Fitting a Helical Minibinder to a Deaminase Surface

A protein surface that mixes aromatic and aliphatic side chains with charged and polar ones poses a double problem: a binder must cover the greasy groups without stranding the polar ones away from water or a partner. Here the surface is formed by a helix and neighbouring loops of a CMP/dCMP-type deaminase domain-containing protein from Cyanidiaceae. Every structure and effect described is a computed prediction, and none comes from measurement.

Target sequence: MERRWVSFGQLSFVQMKTVQTAIDCVSRAYAPYSGFPVGAAVATNDGAVFGGCNVENASYGLSICAERVAIGNLYVNDAVPATEGGRTEPRRITCVAVYAPCVRRRNPDDVFCYPCGACRQVLVEHATPDAELILIGADTNAEQACPTDHALYCRFHVESLTALLPFGFTGEQLPLKDSQEETAFR

Starting binder, 64 residues: MEKEIKKILKEVAKIAKEQGKEEAYAYGAKSVLDAVLYSKDLSNSEKVKKVIEAGEQIAEILRN

Each variant is built on the current lead, the best design so far, and compared with it. Mutations are carried forward only when a variant becomes the lead.

The first variant has aspartate in place of Gly55, which sits on binder helix 3 and grazes target Phe13. It underperforms in silico, and no reliable bound arrangement emerges. A carboxylate is probably unwelcome so close to an aromatic ring.

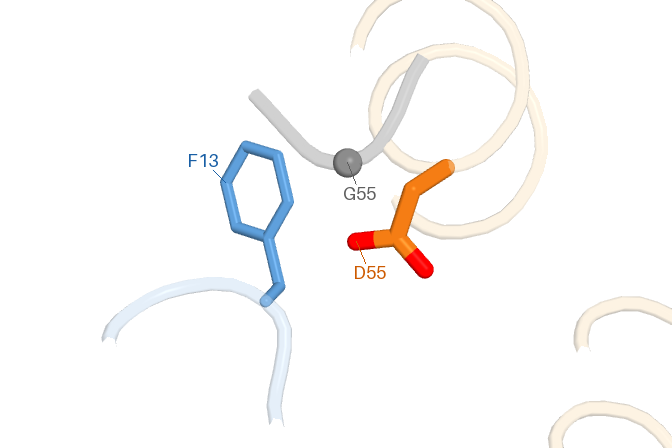
Aspartate in place of Gly55 near target Phe13, with the old side chain gray, the new one orange and target residues blue, as in all close-ups. Each close-up shows one of several predicted models, with close polar atoms joined by dashes; the text goes by what most predictions agree on, which may be fewer bonds.

Proline in place of Asn44, near the start of helix 3, replaces a residue that lies against target Leu152 and Tyr153 and hydrogen-bonds to the latter. Computed binding goes up sharply, and this variant becomes the current lead. Proline gives up the hydrogen bond but keeps both neighbours and adds target His150. Its rigid ring may fit this loop while steadying the first turn of the binder helix.

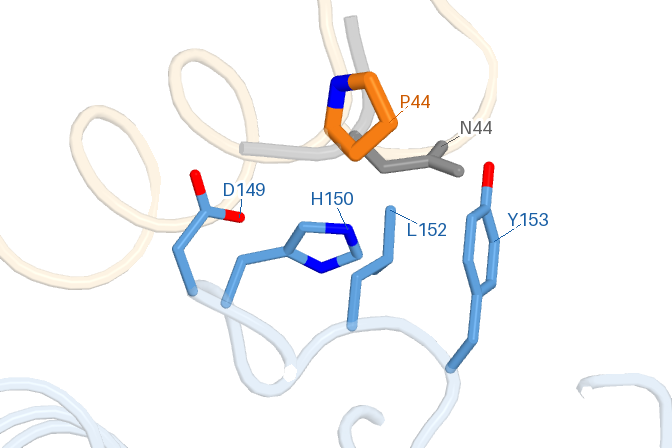
Proline in place of Asn44, with target Asp149, His150, Leu152 and Tyr153.

Threonine in place of Ile52 alters a helix 3 residue nestled among target Met16, Lys17 and Gln20. The variant ranks far lower and cannot be placed confidently on the target. The smaller, polar threonine likely fails to cover methionine and the carbon stems of lysine and glutamine.

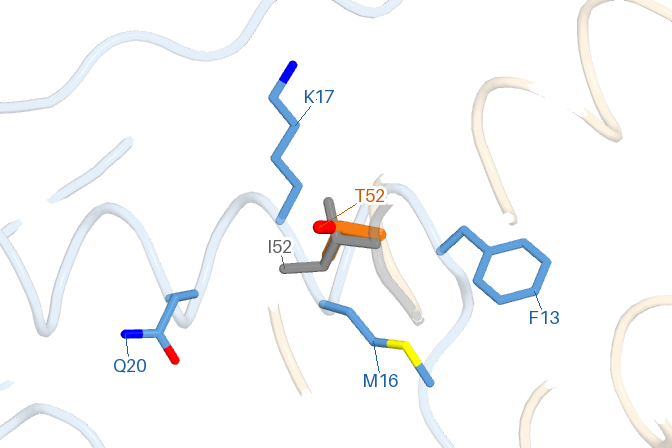
Threonine in place of Ile52, with target Phe13, Met16, Lys17 and Gln20.

On helix 2, alanine in place of Glu22 removes a charge that has no stable partner on the target. The mutation is predicted to be neutral. Alanine makes no lasting contact either, and the lead keeps its glutamate.

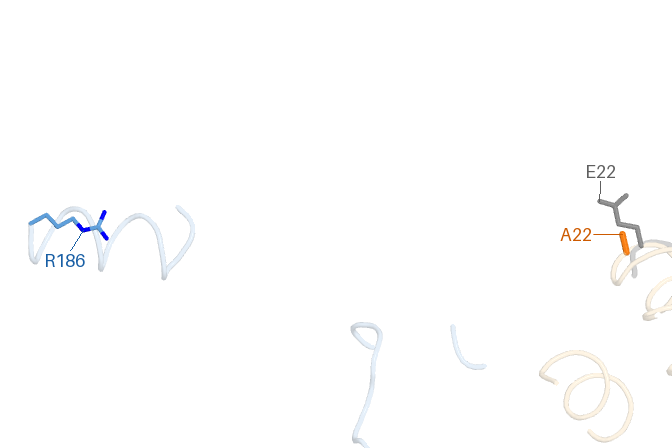
Alanine in place of Glu22, with target Arg186.

Glutamine in place of Glu56 changes the helix 3 residue that forms a salt bridge with target Lys17. Computed binding drops steeply. Glutamine only brushes the lysine, and binder Pro44 loses contact with target Leu152. Because glutamine and glutamate are similar in size, the missing charge is the likely cause.

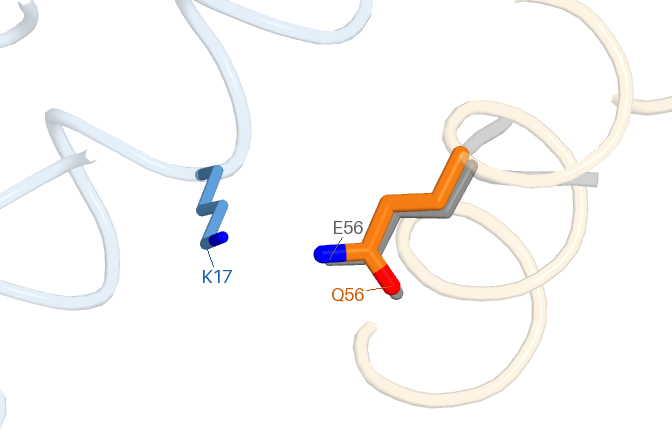
Glutamine in place of Glu56, with target Lys17.

Another variant combines lysine in place of Ser45 with isoleucine in place of Val51, both on helix 3. The serine skims target Asp149 and His150, while the valine rests on target Phe13 and Met16. The pair outperforms the current lead in silico, and both mutations are carried forward. Lysine forms a salt bridge with Asp149 and lies against His150, while isoleucine extends valine's contacts to target Phe8. Charge pairing and fuller hydrophobic packing are both plausible contributors, but their shares cannot be separated.

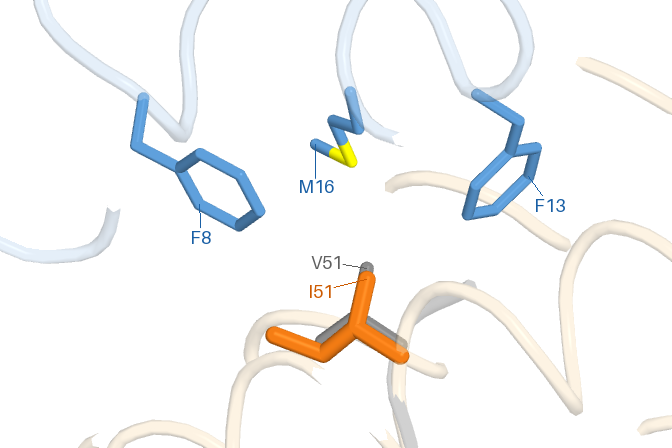
Isoleucine in place of Val51, with target Phe8, Phe13 and Met16.

Leucine in place of Val12, on helix 1, comes with glutamate in place of Leu33, on helix 2. The valine has no regular target contact, whereas Leu33 covers target Gly9. The predicted effect is strongly negative. Leu12 stays out of the interface, Glu33 only grazes target Gly9, Phe13 and Met16, and binder Tyr25 loses a hydrogen bond to the Phe13 backbone. A charge beside this nonpolar patch may be costly, though Leu12 could also disturb the binder's fold.

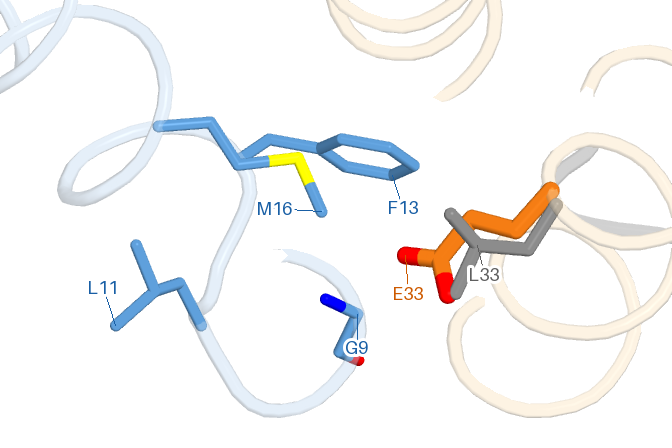
Glutamate in place of Leu33, with target Gly9, Leu11, Phe13 and Met16.

Methionine in place of Val32 is paired with glutamine in place of Pro44. The valine, on helix 2, has no persistent target contact, and the proline meets target His150, Leu152 and Tyr153. This variant underperforms badly in silico. Methionine finds no partner, and glutamine hydrogen-bonds to Tyr153 but misses His150, much as asparagine does. Binder Lys45 also leaves His150, and binder Tyr25 loses its hydrogen bond. The resemblance to asparagine points to the loss of proline, without excluding an effect of methionine.

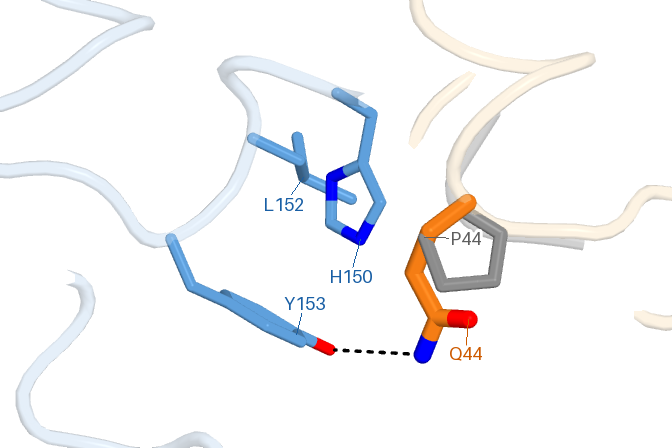
Glutamine in place of Pro44, with target His150, Leu152 and Tyr153.

Lysine in place of Glu60 reverses a helix 3 charge outside the interface. Computed binding is essentially unchanged, presumably because lysine is also out of the target's reach. The mutation is not kept.

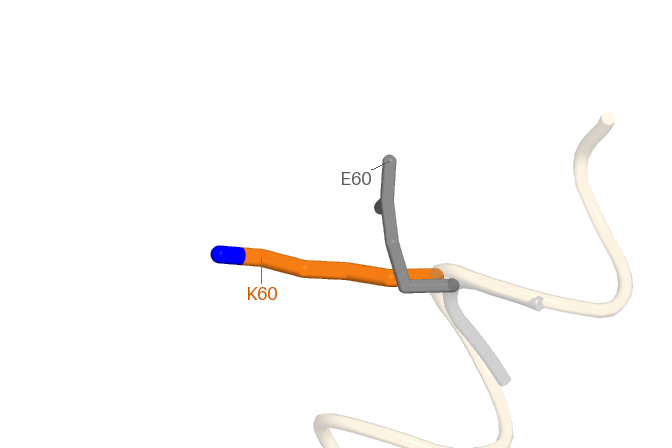
Lysine in place of Glu60, with no target residue near enough to draw.

Tryptophan in place of Ile58 enlarges a helix 3 side chain that leans on target Phe13. It is predicted to be highly deleterious. Tryptophan holds no steady contact with the target, although binder Leu37 now meets target Leu152. The indole is probably too bulky for the space that isoleucine fills.

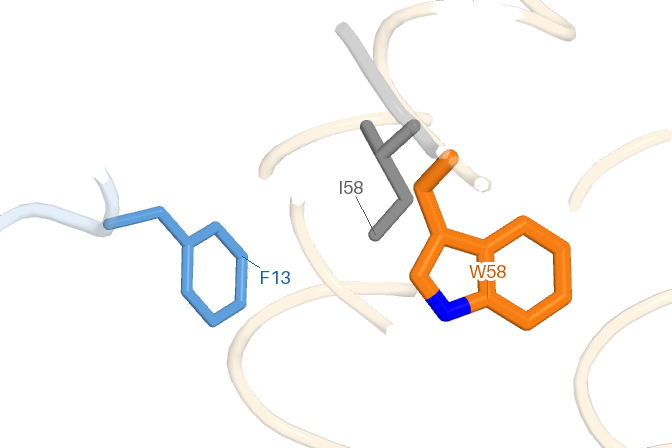
Tryptophan in place of Ile58, with target Phe13.

Aspartate in place of Pro44 and asparagine in place of Glu56 alter both the contact with the target's His150 loop and the salt bridge to target Lys17. The variant ranks lower. Aspartate retains proline's neighbours and hydrogen-bonds to target Tyr153, but asparagine scarcely reaches Lys17. The broken salt bridge is a likely cause, given the result with glutamine at position 56, though aspartate's own effect is unresolved.

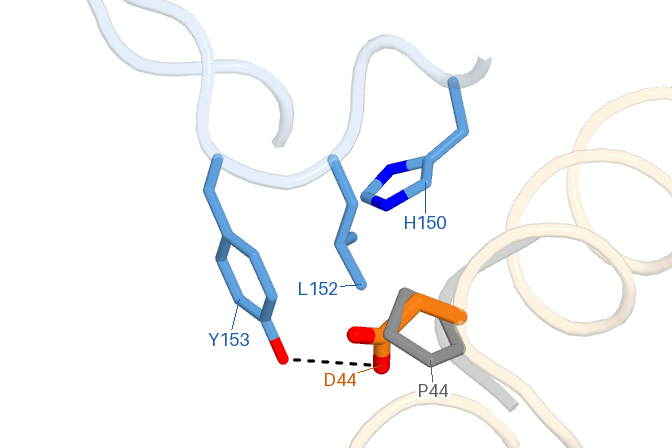
Aspartate in place of Pro44, with target His150, Leu152 and Tyr153.

Isoleucine in place of Gly55 adds a branched hydrocarbon where the binder lightly touches target Phe13. Computed binding goes far down, and no dependable model of the complex results. Since charged and nonpolar replacements both fare poorly, there seems to be little room for a side chain here.

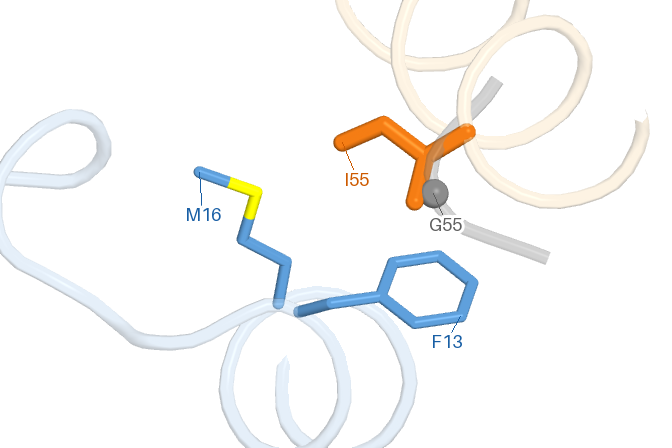
Isoleucine in place of Gly55, with target Phe13 and Met16.

Arginine in place of Pro44, together with leucine in place of Glu56, again changes the partners of the target's His150 loop and Lys17. The predicted effect is large and negative. Arginine keeps proline's loop contacts, but leucine does not engage the target. Within the binder, Lys45 loses its hold on target Asp149 and His150 and Tyr25 loses its hydrogen bond, while Leu37 gains target Leu152. The loss of both salt bridges may explain the drop, which cannot be assigned to either mutation alone.

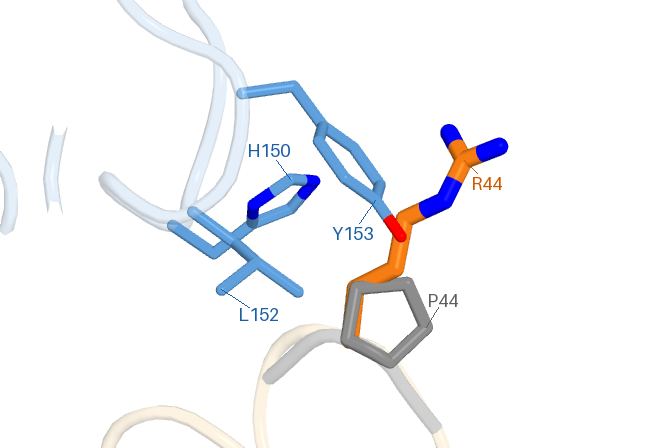
Arginine in place of Pro44, with target His150, Leu152 and Tyr153.

Glutamine in place of Leu33 puts an amide where leucine covers target Gly9. The variant ranks about level with the current lead, which stays. Glutamine still lies against Gly9 and hydrogen-bonds to its backbone, so this position appears to tolerate an uncharged polar group.

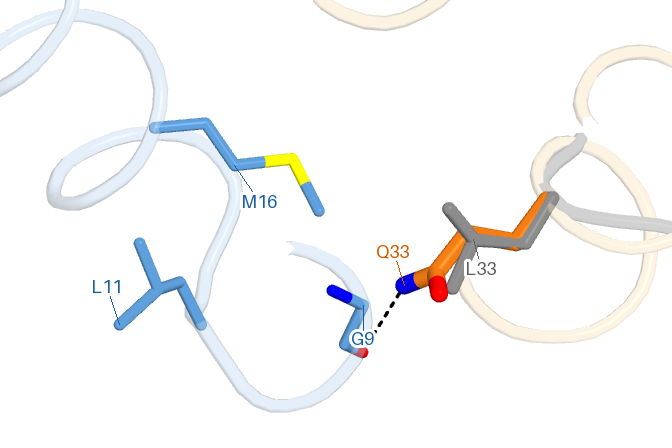
Glutamine in place of Leu33, with target Gly9, Leu11 and Met16.

Histidine in place of Ala29 enlarges a helix 2 residue whose methyl group touches target Phe13. The mutation is predicted to be beneficial and joins the current lead. Histidine spreads across target Ser12, Phe13 and Met16 and hydrogen-bonds to the backbone of target Leu11, while binder Lys45 adds packing against target Asp149. The ring probably fills space that alanine leaves open, with a nitrogen available for the backbone.

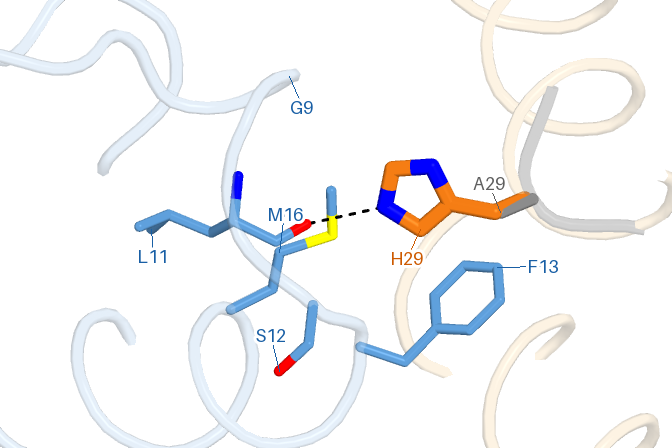
Histidine in place of Ala29, with target Gly9, Leu11, Ser12, Phe13 and Met16.

Tyrosine in place of Val32 accompanies glycine in place of Glu56. In this lead the valine contacts target Phe13, and the glutamate still pairs with target Lys17. The variant ranks much lower. Tyrosine only skims Phe13, and glycine has no lasting contact. The missing salt bridge, a more flexible helix and a poorly fitting ring could all contribute.

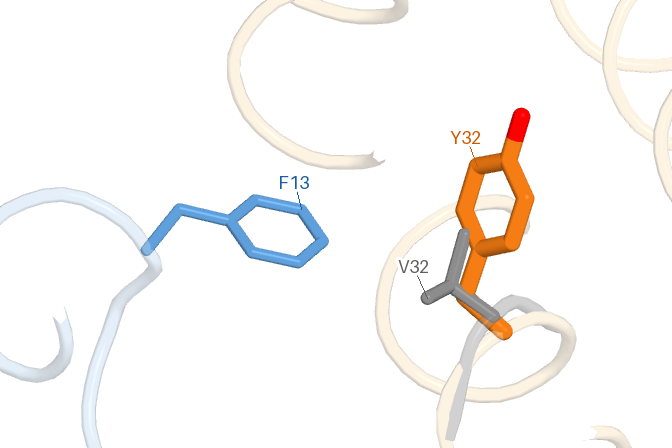
Tyrosine in place of Val32, with target Phe13.

Valine in place of Tyr25 removes a helix 2 side chain that rests on target Phe13 and hydrogen-bonds to its backbone. The predicted effect is neutral, and the lead retains tyrosine. Valine makes no stable target contact, so the contacts do not explain this tolerance. The result cautions against blaming earlier declines on the tyrosine's lost hydrogen bond.

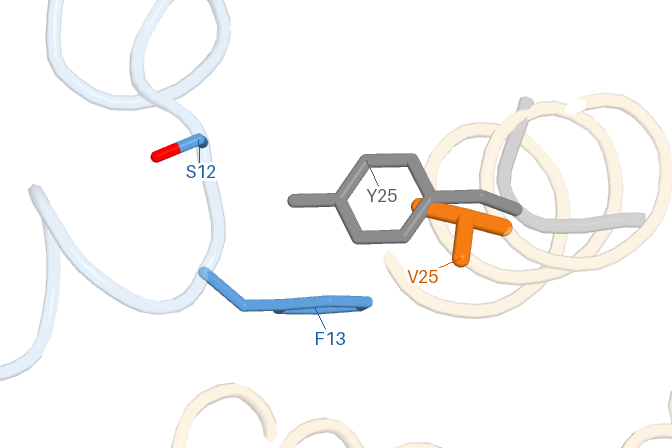
Valine in place of Tyr25, with target Ser12 and Phe13.

The best design overall carries His29, Pro44, Lys45 and Ile51. It ranks far higher than the starting binder, and its interface is predicted with confidence.

Final sequence: MEKEIKKILKEVAKIAKEQGKEEAYAYGHKSVLDAVLYSKDLSPKEKVKKIIEAGEQIAEILRN

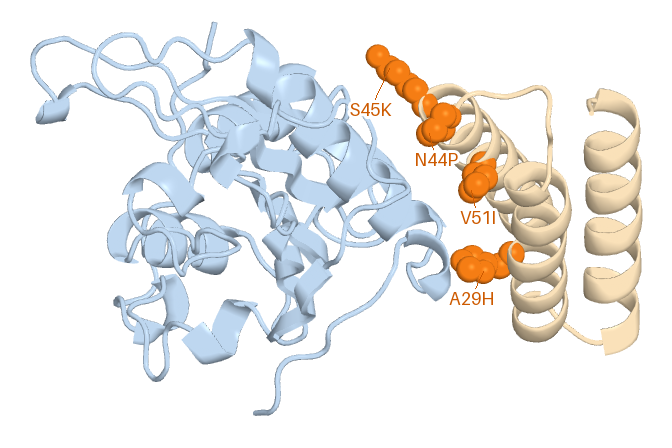
The whole final complex, with the target pale blue, the binder pale orange and side chains that differ from the start as orange spheres.

The predictions favor a binder that covers target Phe8, Phe13 and Met16 with closely fitted, medium-sized hydrophobic side chains: isoleucines at binder positions 51, 52 and 58, with glycine at 55 leaving room for Phe13. Binder Val32, Leu33 and Val48 complete this surface, and histidine at 29 extends it while bonding to the target backbone. Against the target loop from Asp149 to Tyr153, they favor proline at 44, with binder Lys47 also resting on Leu152. Complementary charges flank the nonpolar centre, with Glu56 facing target Lys17 and Lys45 facing target Asp149, although the gain from Lys45 is seen only together with Ile51.

The predictions argue against adding a side chain at 55, a small polar residue at 52, a bulky ring at 58 and any loss of the negative charge at 56. Less certainly, they disfavor an acid at 33. Binder positions 22, 25 and 60 accept the replacements tried, as 33 accepts glutamine, with little change in computed binding.